# Nanobody design against a bacterial SCP2 domain

The surface this nanobody covers is a methionine-rich patch of helices, edged by loops and a strand that carry polar and acidic side chains. It belongs to a bacterial SCP2 sterol-binding domain-containing protein. All structures and outcomes here are computed, and none has been tested by experiment.

Target sequence: MSEVSELFDQMASRFDADEWGGTEATMEFNITGDDGGTWTAHIEDGSLRVEEGPAEEPTMSLTCSAEDFVKIANGELNGVNAFMMGKLKIDGEMSLAMKLQTLLS

Starting nanobody: QVQLQESGGGLVQAGGSLRLSCAASGNLSSIWIAGWYRQAPGKEREFVAGIDSDGDTYYADSVKGRFTISRDNAKNTVYLQMNSLKPEDTAVYYCAVYVIDPGRDGRAKKYWGQGTQVTVSS

The predicted pose of the binder on its target:
Amino acid sequence: MSEVSELFDQMASRFDADEWGGTEATMEFNITGDDGGTWTAHIEDGSLRVEEGPAEEPTMSLTCSAEDFVKIANGELNGVNAFMMGKLKIDGEMSLAMKLQTLLS
Amino acid sequence: QVQLQESGGGLVQAGGSLRLSCAASGNLSSIWIAGWYRQAPGKEREFVAGIDSDGDTYYADSVKGRFTISRDNAKNTVYLQMNSLKPEDTAVYYCAVYVIDPGRDGRAKKYWGQGTQVTVSS
């Protein structure tokens, strides 16, 4: 099990229903590199569901290398800094991107 | 529609200082995140400094400790104070802002300035 897949398995334990309540989102994560893959997080009615695979109509898509994704989750790379440096590519609803850090660390 | 007006560039001796400004105008509600980027001749555009809506700041390693980004939300203006300038800081500096439109479900539009030349002589 890769570090990336483990982060997605653990995402539910980091999920805060109070912070995400009222949010409906389909967030696609395209993680590149050897340990990469595609995951989709669904948020609805204050709950989170994570599936492996792409989304048909994501509200937000994120592209990041496996190395950088792990660094962001470990606090070694700030997510906003990564975005501004071009290491984290985001398409769609940027308000969702502002909340993503809480799901990863 | 949003327009960015950069100012403050010029020629300065090594060790000197310059202050860049980027004033955003037009139909905008708020600047979510703003940043400065630079492009030297023959090189790719690179990130220099950024500031988010909470006021947290971010810097490229090459400028950390010498440059300071700040913002004035009342004026929709972003500043880059550049101290201890070196010849390798010579570049065209670009302002970029992400403006969040309340009527677009939190989506942001990115805007670029036209660039301002900074030349540091030895």

Positions run sequentially along each chain, with no antibody numbering scheme. Each trial builds on the best design so far, called the current lead.

1. What happens with A to S at position 34 and D to R at position 105? The design ranks far better and becomes the current lead. In CDR1, residue 34 only grazes the target's M84 either way. In CDR3, D105 hardly reaches the target's E93, whereas R105 rests against it and forms a salt bridge. Removing an acid near another acid plausibly helps, though the two replacements cannot be credited separately.

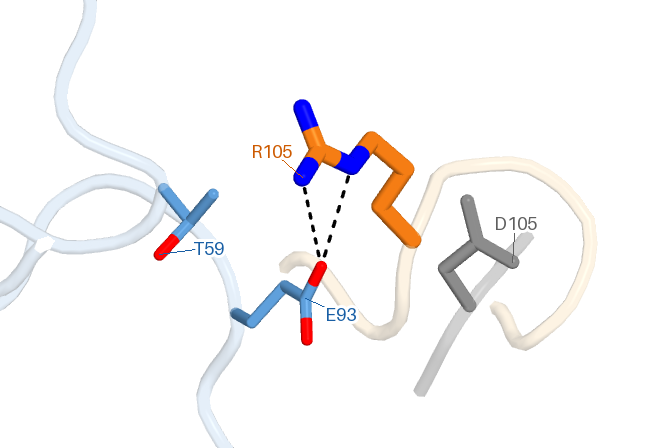
D to R at position 105 near target T59 and E93, with the old side chain gray, the new one orange and target residues blue. Each close-up shows one of several predicted models, with close polar atoms joined by dashes; only those that persist from model to model count as bonds in the text.

2. How do R to P at position 107 and A to S at position 108 fare? The pair is expected to hurt. Proline cannot make the salt bridge that the lead's R107 forms with target D91, and the contact with G92 goes too. S108 still meets target M94, but the backbone hydrogen bond from binder G106 to M94 disappears, suggesting a disturbed CDR3.

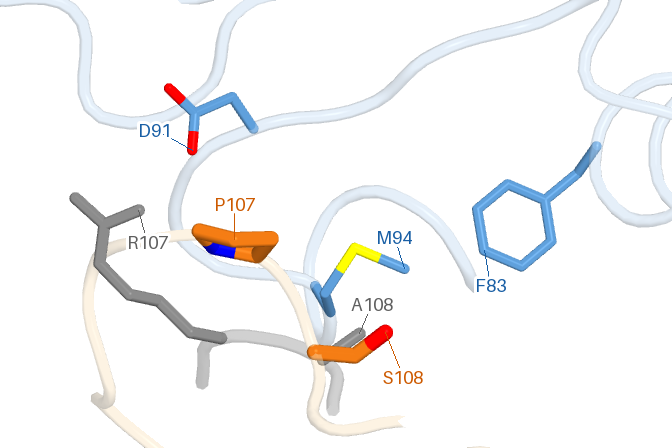
R to P at position 107 and A to S at position 108 near target F83, D91 and M94, with the old binder laid onto the new pose.

3. What follows from Y to F at position 58 with Y to R at position 98? The result ranks far worse. In the lead, Y58 of CDR2 lies against target N78, V80 and N81, and Y98 of CDR3 against F83. The variant cannot be placed reliably, so its contacts are unknown, but a charge may be unwelcome beside nonpolar F83.

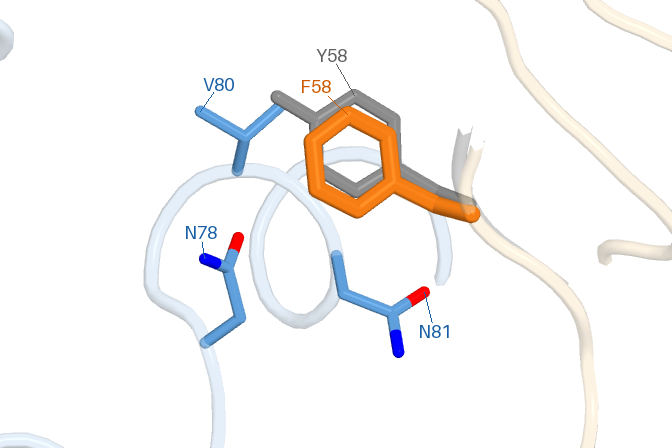
Y to F at position 58 near target N78, V80 and N81, with the variant laid onto the earlier design's pose.

4. And Y to F at position 58 with Y to G at position 59? These are predicted to be tolerated, leaving the lead unchanged. F58 keeps target N78 and V80 but loses N81, which residue 59 only brushes before and after. The hydroxyl at 58 seems dispensable, pointing to R98 as the likelier problem in trial 3.

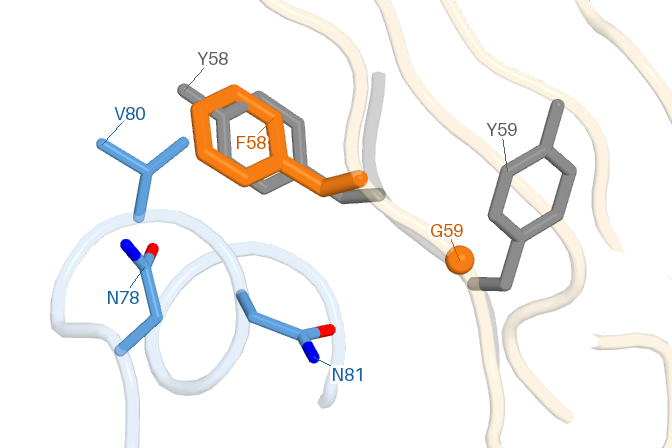
Y to F at position 58 and Y to G at position 59 near target N78, V80 and N81.

5. What comes of Y to H at position 98 and R to L at position 107? Together they are predicted to diminish binding. H98 holds target F83 and adds M84. L107 touches target D91 and G92 but has no charge for the salt bridge, and binder G106 loses its hydrogen bond to M94. Trial 2 shares both losses, which suggests that R107 helps anchor the loop.

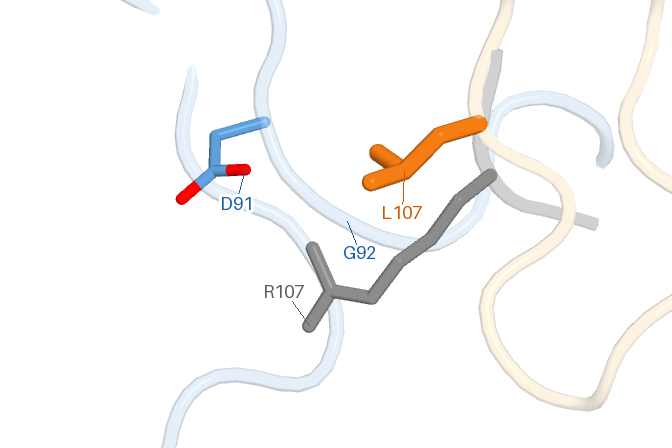
R to L at position 107 near target D91 and G92.

6. Where do Y to W at position 58 and A to K at position 108 take the design? It ranks far worse. The lead fits Y58 against target N78, V80 and N81, and little A108 against M94. Either larger side chain might crowd its site, but no dependable model of the complex emerges to show which.

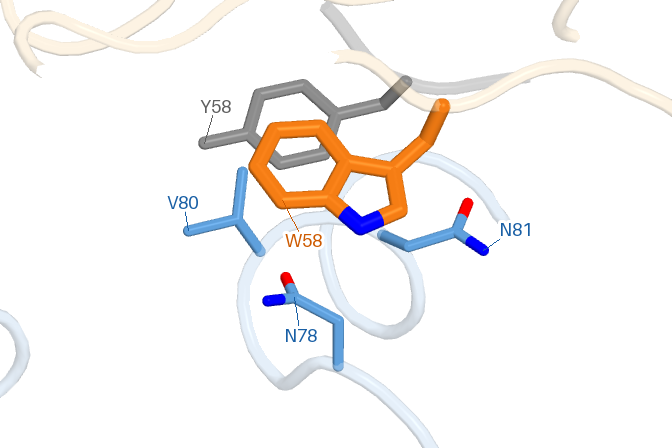
Y to W at position 58 near target N78, V80 and N81.

7. What about W to Y at position 32 with Y to Q at position 59? The combination is predicted to be damaging. W32 of CDR1 spans target F83, M94 and M98, while Y32 retains only M94. Q59 gains a backbone hydrogen bond to target N81, but binder G106 loses its bond to M94 and R107 leaves G92. Tyrosine's hydroxyl may suit this oily patch poorly, although neither replacement is isolated.

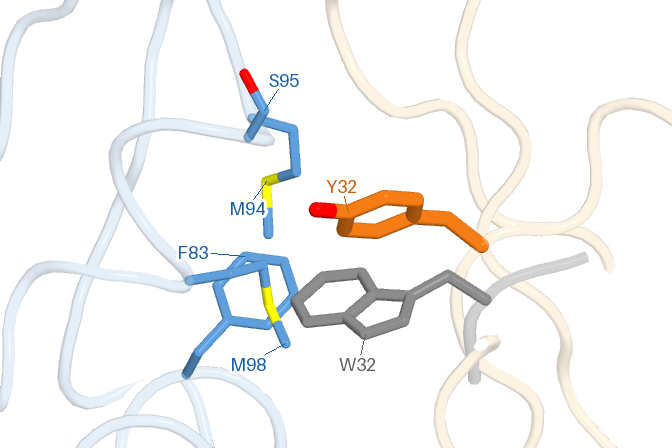
W to Y at position 32 near target F83, M94, S95 and M98.

8. Does G to N at position 106 alter anything? The ranking stays about level, and the lead is kept. Both residues form a hydrogen bond to target M94 from backbone to backbone, an interaction that needs no particular side chain.

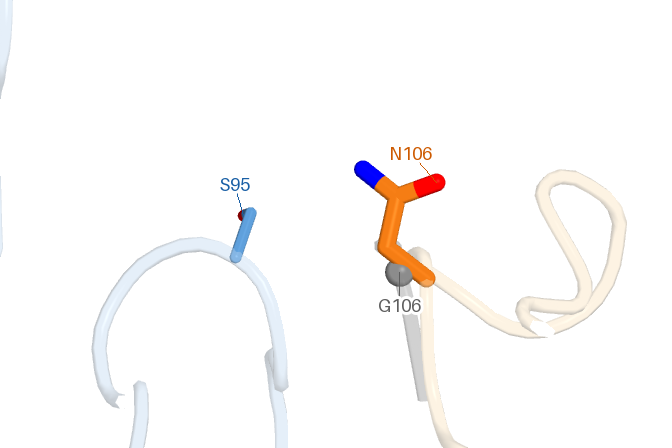
G to N at position 106 near target S95.

9. What is the effect of R to P at position 105? It is expected to hurt. The salt bridge to target E93 vanishes, leaving only a glancing contact. Proline also restricts the backbone and lacks an amide hydrogen, so the cost could come from loop shape as well as charge.

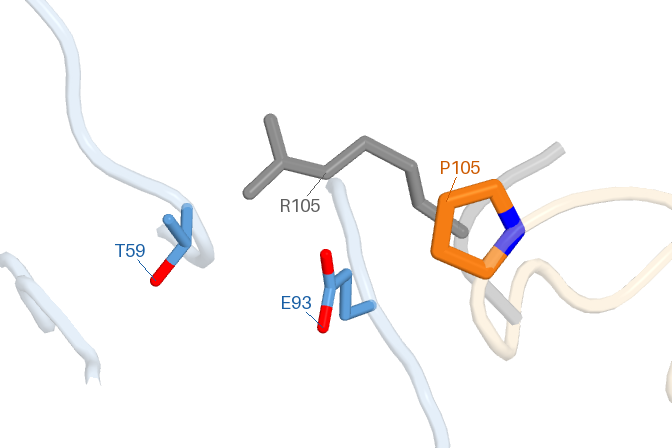
R to P at position 105 near target T59 and E93.

10. How does Y to N at position 59 turn out? It is predicted to be tolerated, with no gain to carry forward. Either residue scarcely meets target N81. Alongside the glycine in trial 4, this suggests that the side chain contributes little.

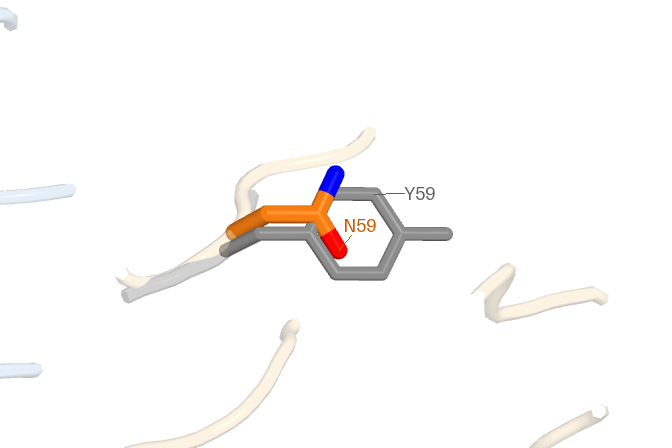
Y to N at position 59, with no target residue close enough to be drawn.

11. What do I to F at position 33 and I to L at position 100 bring? They are predicted to diminish binding greatly. The lead's I33 nestles against target V80 and M84, and its I100 against M94. The variant has no trustworthy placement. Both replacements stay hydrophobic, so shape is a plausible cause, with the bulkier F33 a suspect.

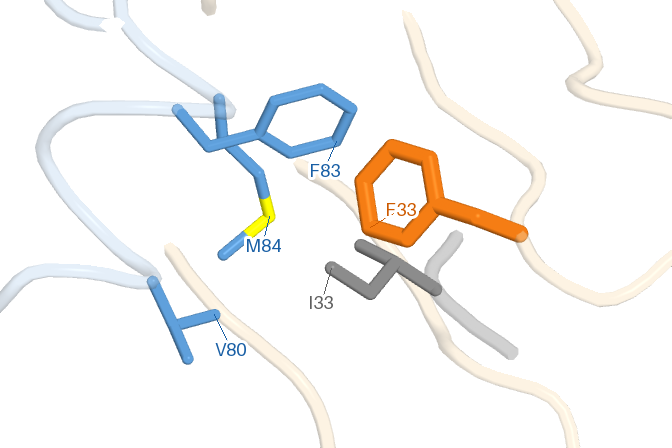
I to F at position 33 near target V80, F83 and M84.

12. What happens with R to N at position 105? The design ranks about the same, so R105 stays. Like proline, asparagine gives up the salt bridge and hardly touches target E93. The bridge therefore appears optional: proline's penalty more likely comes from its backbone, and trial 1 may owe its gain to removing D105 or adding S34.

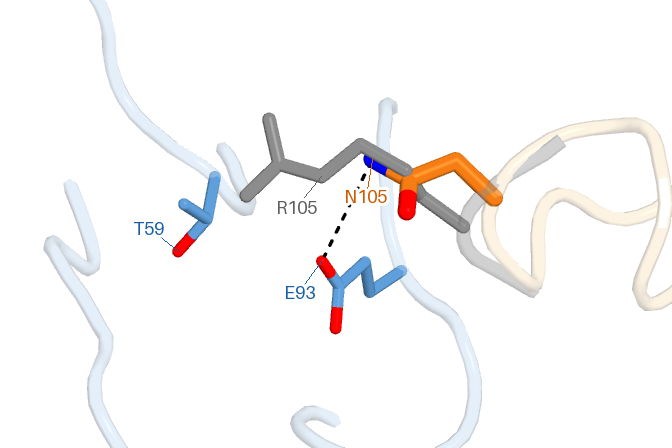
R to N at position 105 near target T59 and E93.

13. How does W to F at position 32 fare? It is predicted to boost binding greatly, and this variant becomes the current lead. F32 keeps target F83 and M94 while letting go of M98, and binder Y59 gains a backbone hydrogen bond to target N81. A compact ring with no polar group may seat better here than either tryptophan or tyrosine.

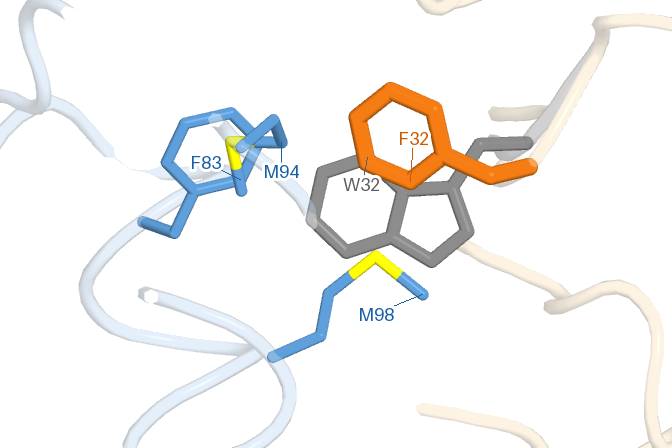
W to F at position 32 near target F83, M94 and M98.

14. What results from S to R at position 29 with G to N at position 106? This pair ranks worse than the new lead. Residue 29 of CDR1 has no lasting contact with the target in either form, and N106 preserves the backbone bond to target M94. The contacts leave the decline unexplained.

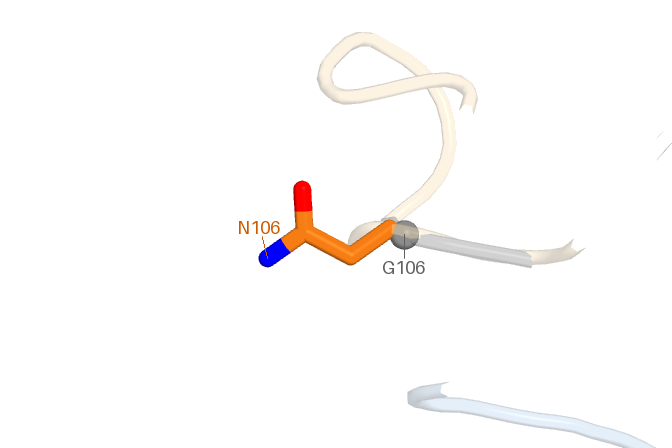
G to N at position 106, with no target residue near enough to show.

15. And D to G at position 54 with G to N at position 106? These are expected to hurt. Residue 54 of CDR2 makes no consistent target contact before or after, and the bond from 106 to target M94 persists. No contact accounts for the drop, though N106 is common to this trial and the previous one.

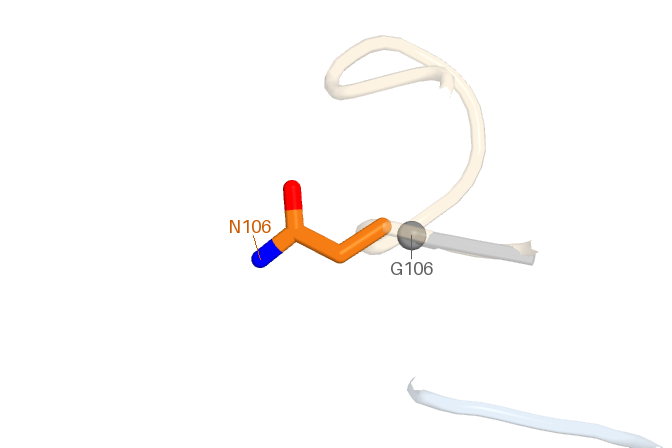
G to N at position 106, with no target residue in drawing range.

16. What does I to N at position 33 do? It is predicted to be severely damaging. N33 still touches target M84, as I33 does, but binder Y59 loses its backbone bond to target N81. A polar amide is probably a poor substitute for isoleucine against methionine, even when the contact survives.

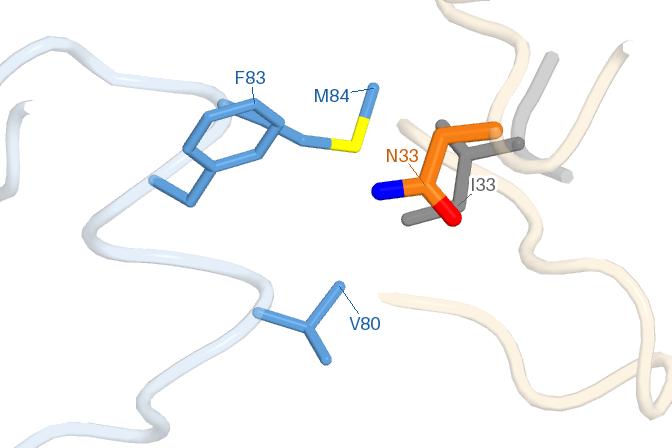
I to N at position 33 near target V80, F83 and M84.

17. How does G to N at position 106 do alone on the current lead? It ranks worse, unlike in trial 8. The backbone bond to target M94 remains, so contacts offer no explanation. Glycine's flexibility may matter more once F32 is present, and N106 could account for the declines in trials 14 and 15.

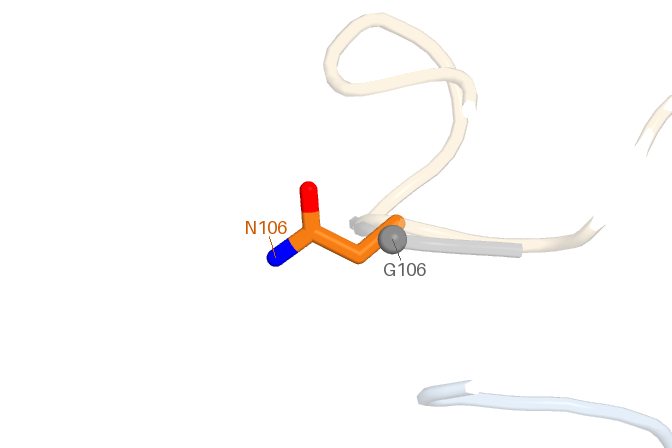
G to N at position 106, shown without target residues because none lies close enough.

The best design overall comes from trial 13. It carries W to F at position 32, A to S at position 34 and D to R at position 105. It ranks far better than the start, and its interface is predicted with confidence.

Final sequence: QVQLQESGGGLVQAGGSLRLSCAASGNLSSIFISGWYRQAPGKEREFVAGIDSDGDTYYADSVKGRFTISRDNAKNTVYLQMNSLKPEDTAVYYCAVYVIDPGRRGRAKKYWGQGTQVTVSS

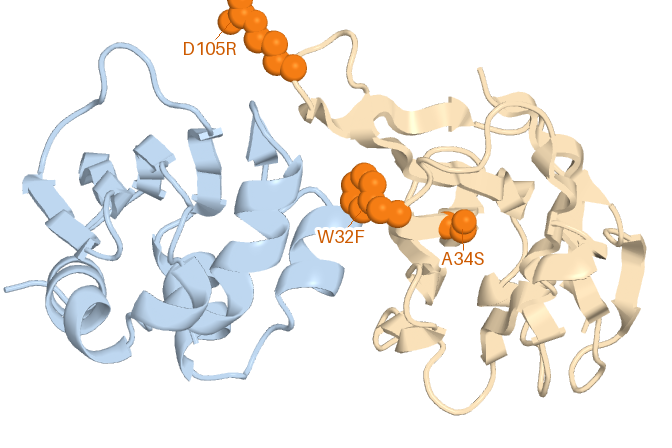
The whole final complex, with the target pale blue, the binder pale orange and side chains that differ from the start as orange spheres.

For this target, the predictions favor well-fitted nonpolar side chains over F83, M84, M85 and M94. On the binder, that means phenylalanine at 32 and isoleucine at 33, supported by F47, Y98, I100 and a small A108. Around the edge, they favor tyrosine or phenylalanine at 58 against target N78 and V80, and arginine at 107 to pair with target D91. Hydrogen bonds complete the modelled interface: binder Y37 to the backbone of target M84, the backbone of Y59 to N81, and the backbone of G106 to M94.

Position 59 tolerates varied side chains, and 105 accepts arginine or asparagine, at least before F32 is introduced. The predictions argue against asparagine at 33, proline at 105 and, with F32 present, asparagine at 106. Extra bulk at 33, 58 or 108, a charge at 98, tyrosine at 32 and loss of R107 also look unfavorable, though each appears only in paired replacements.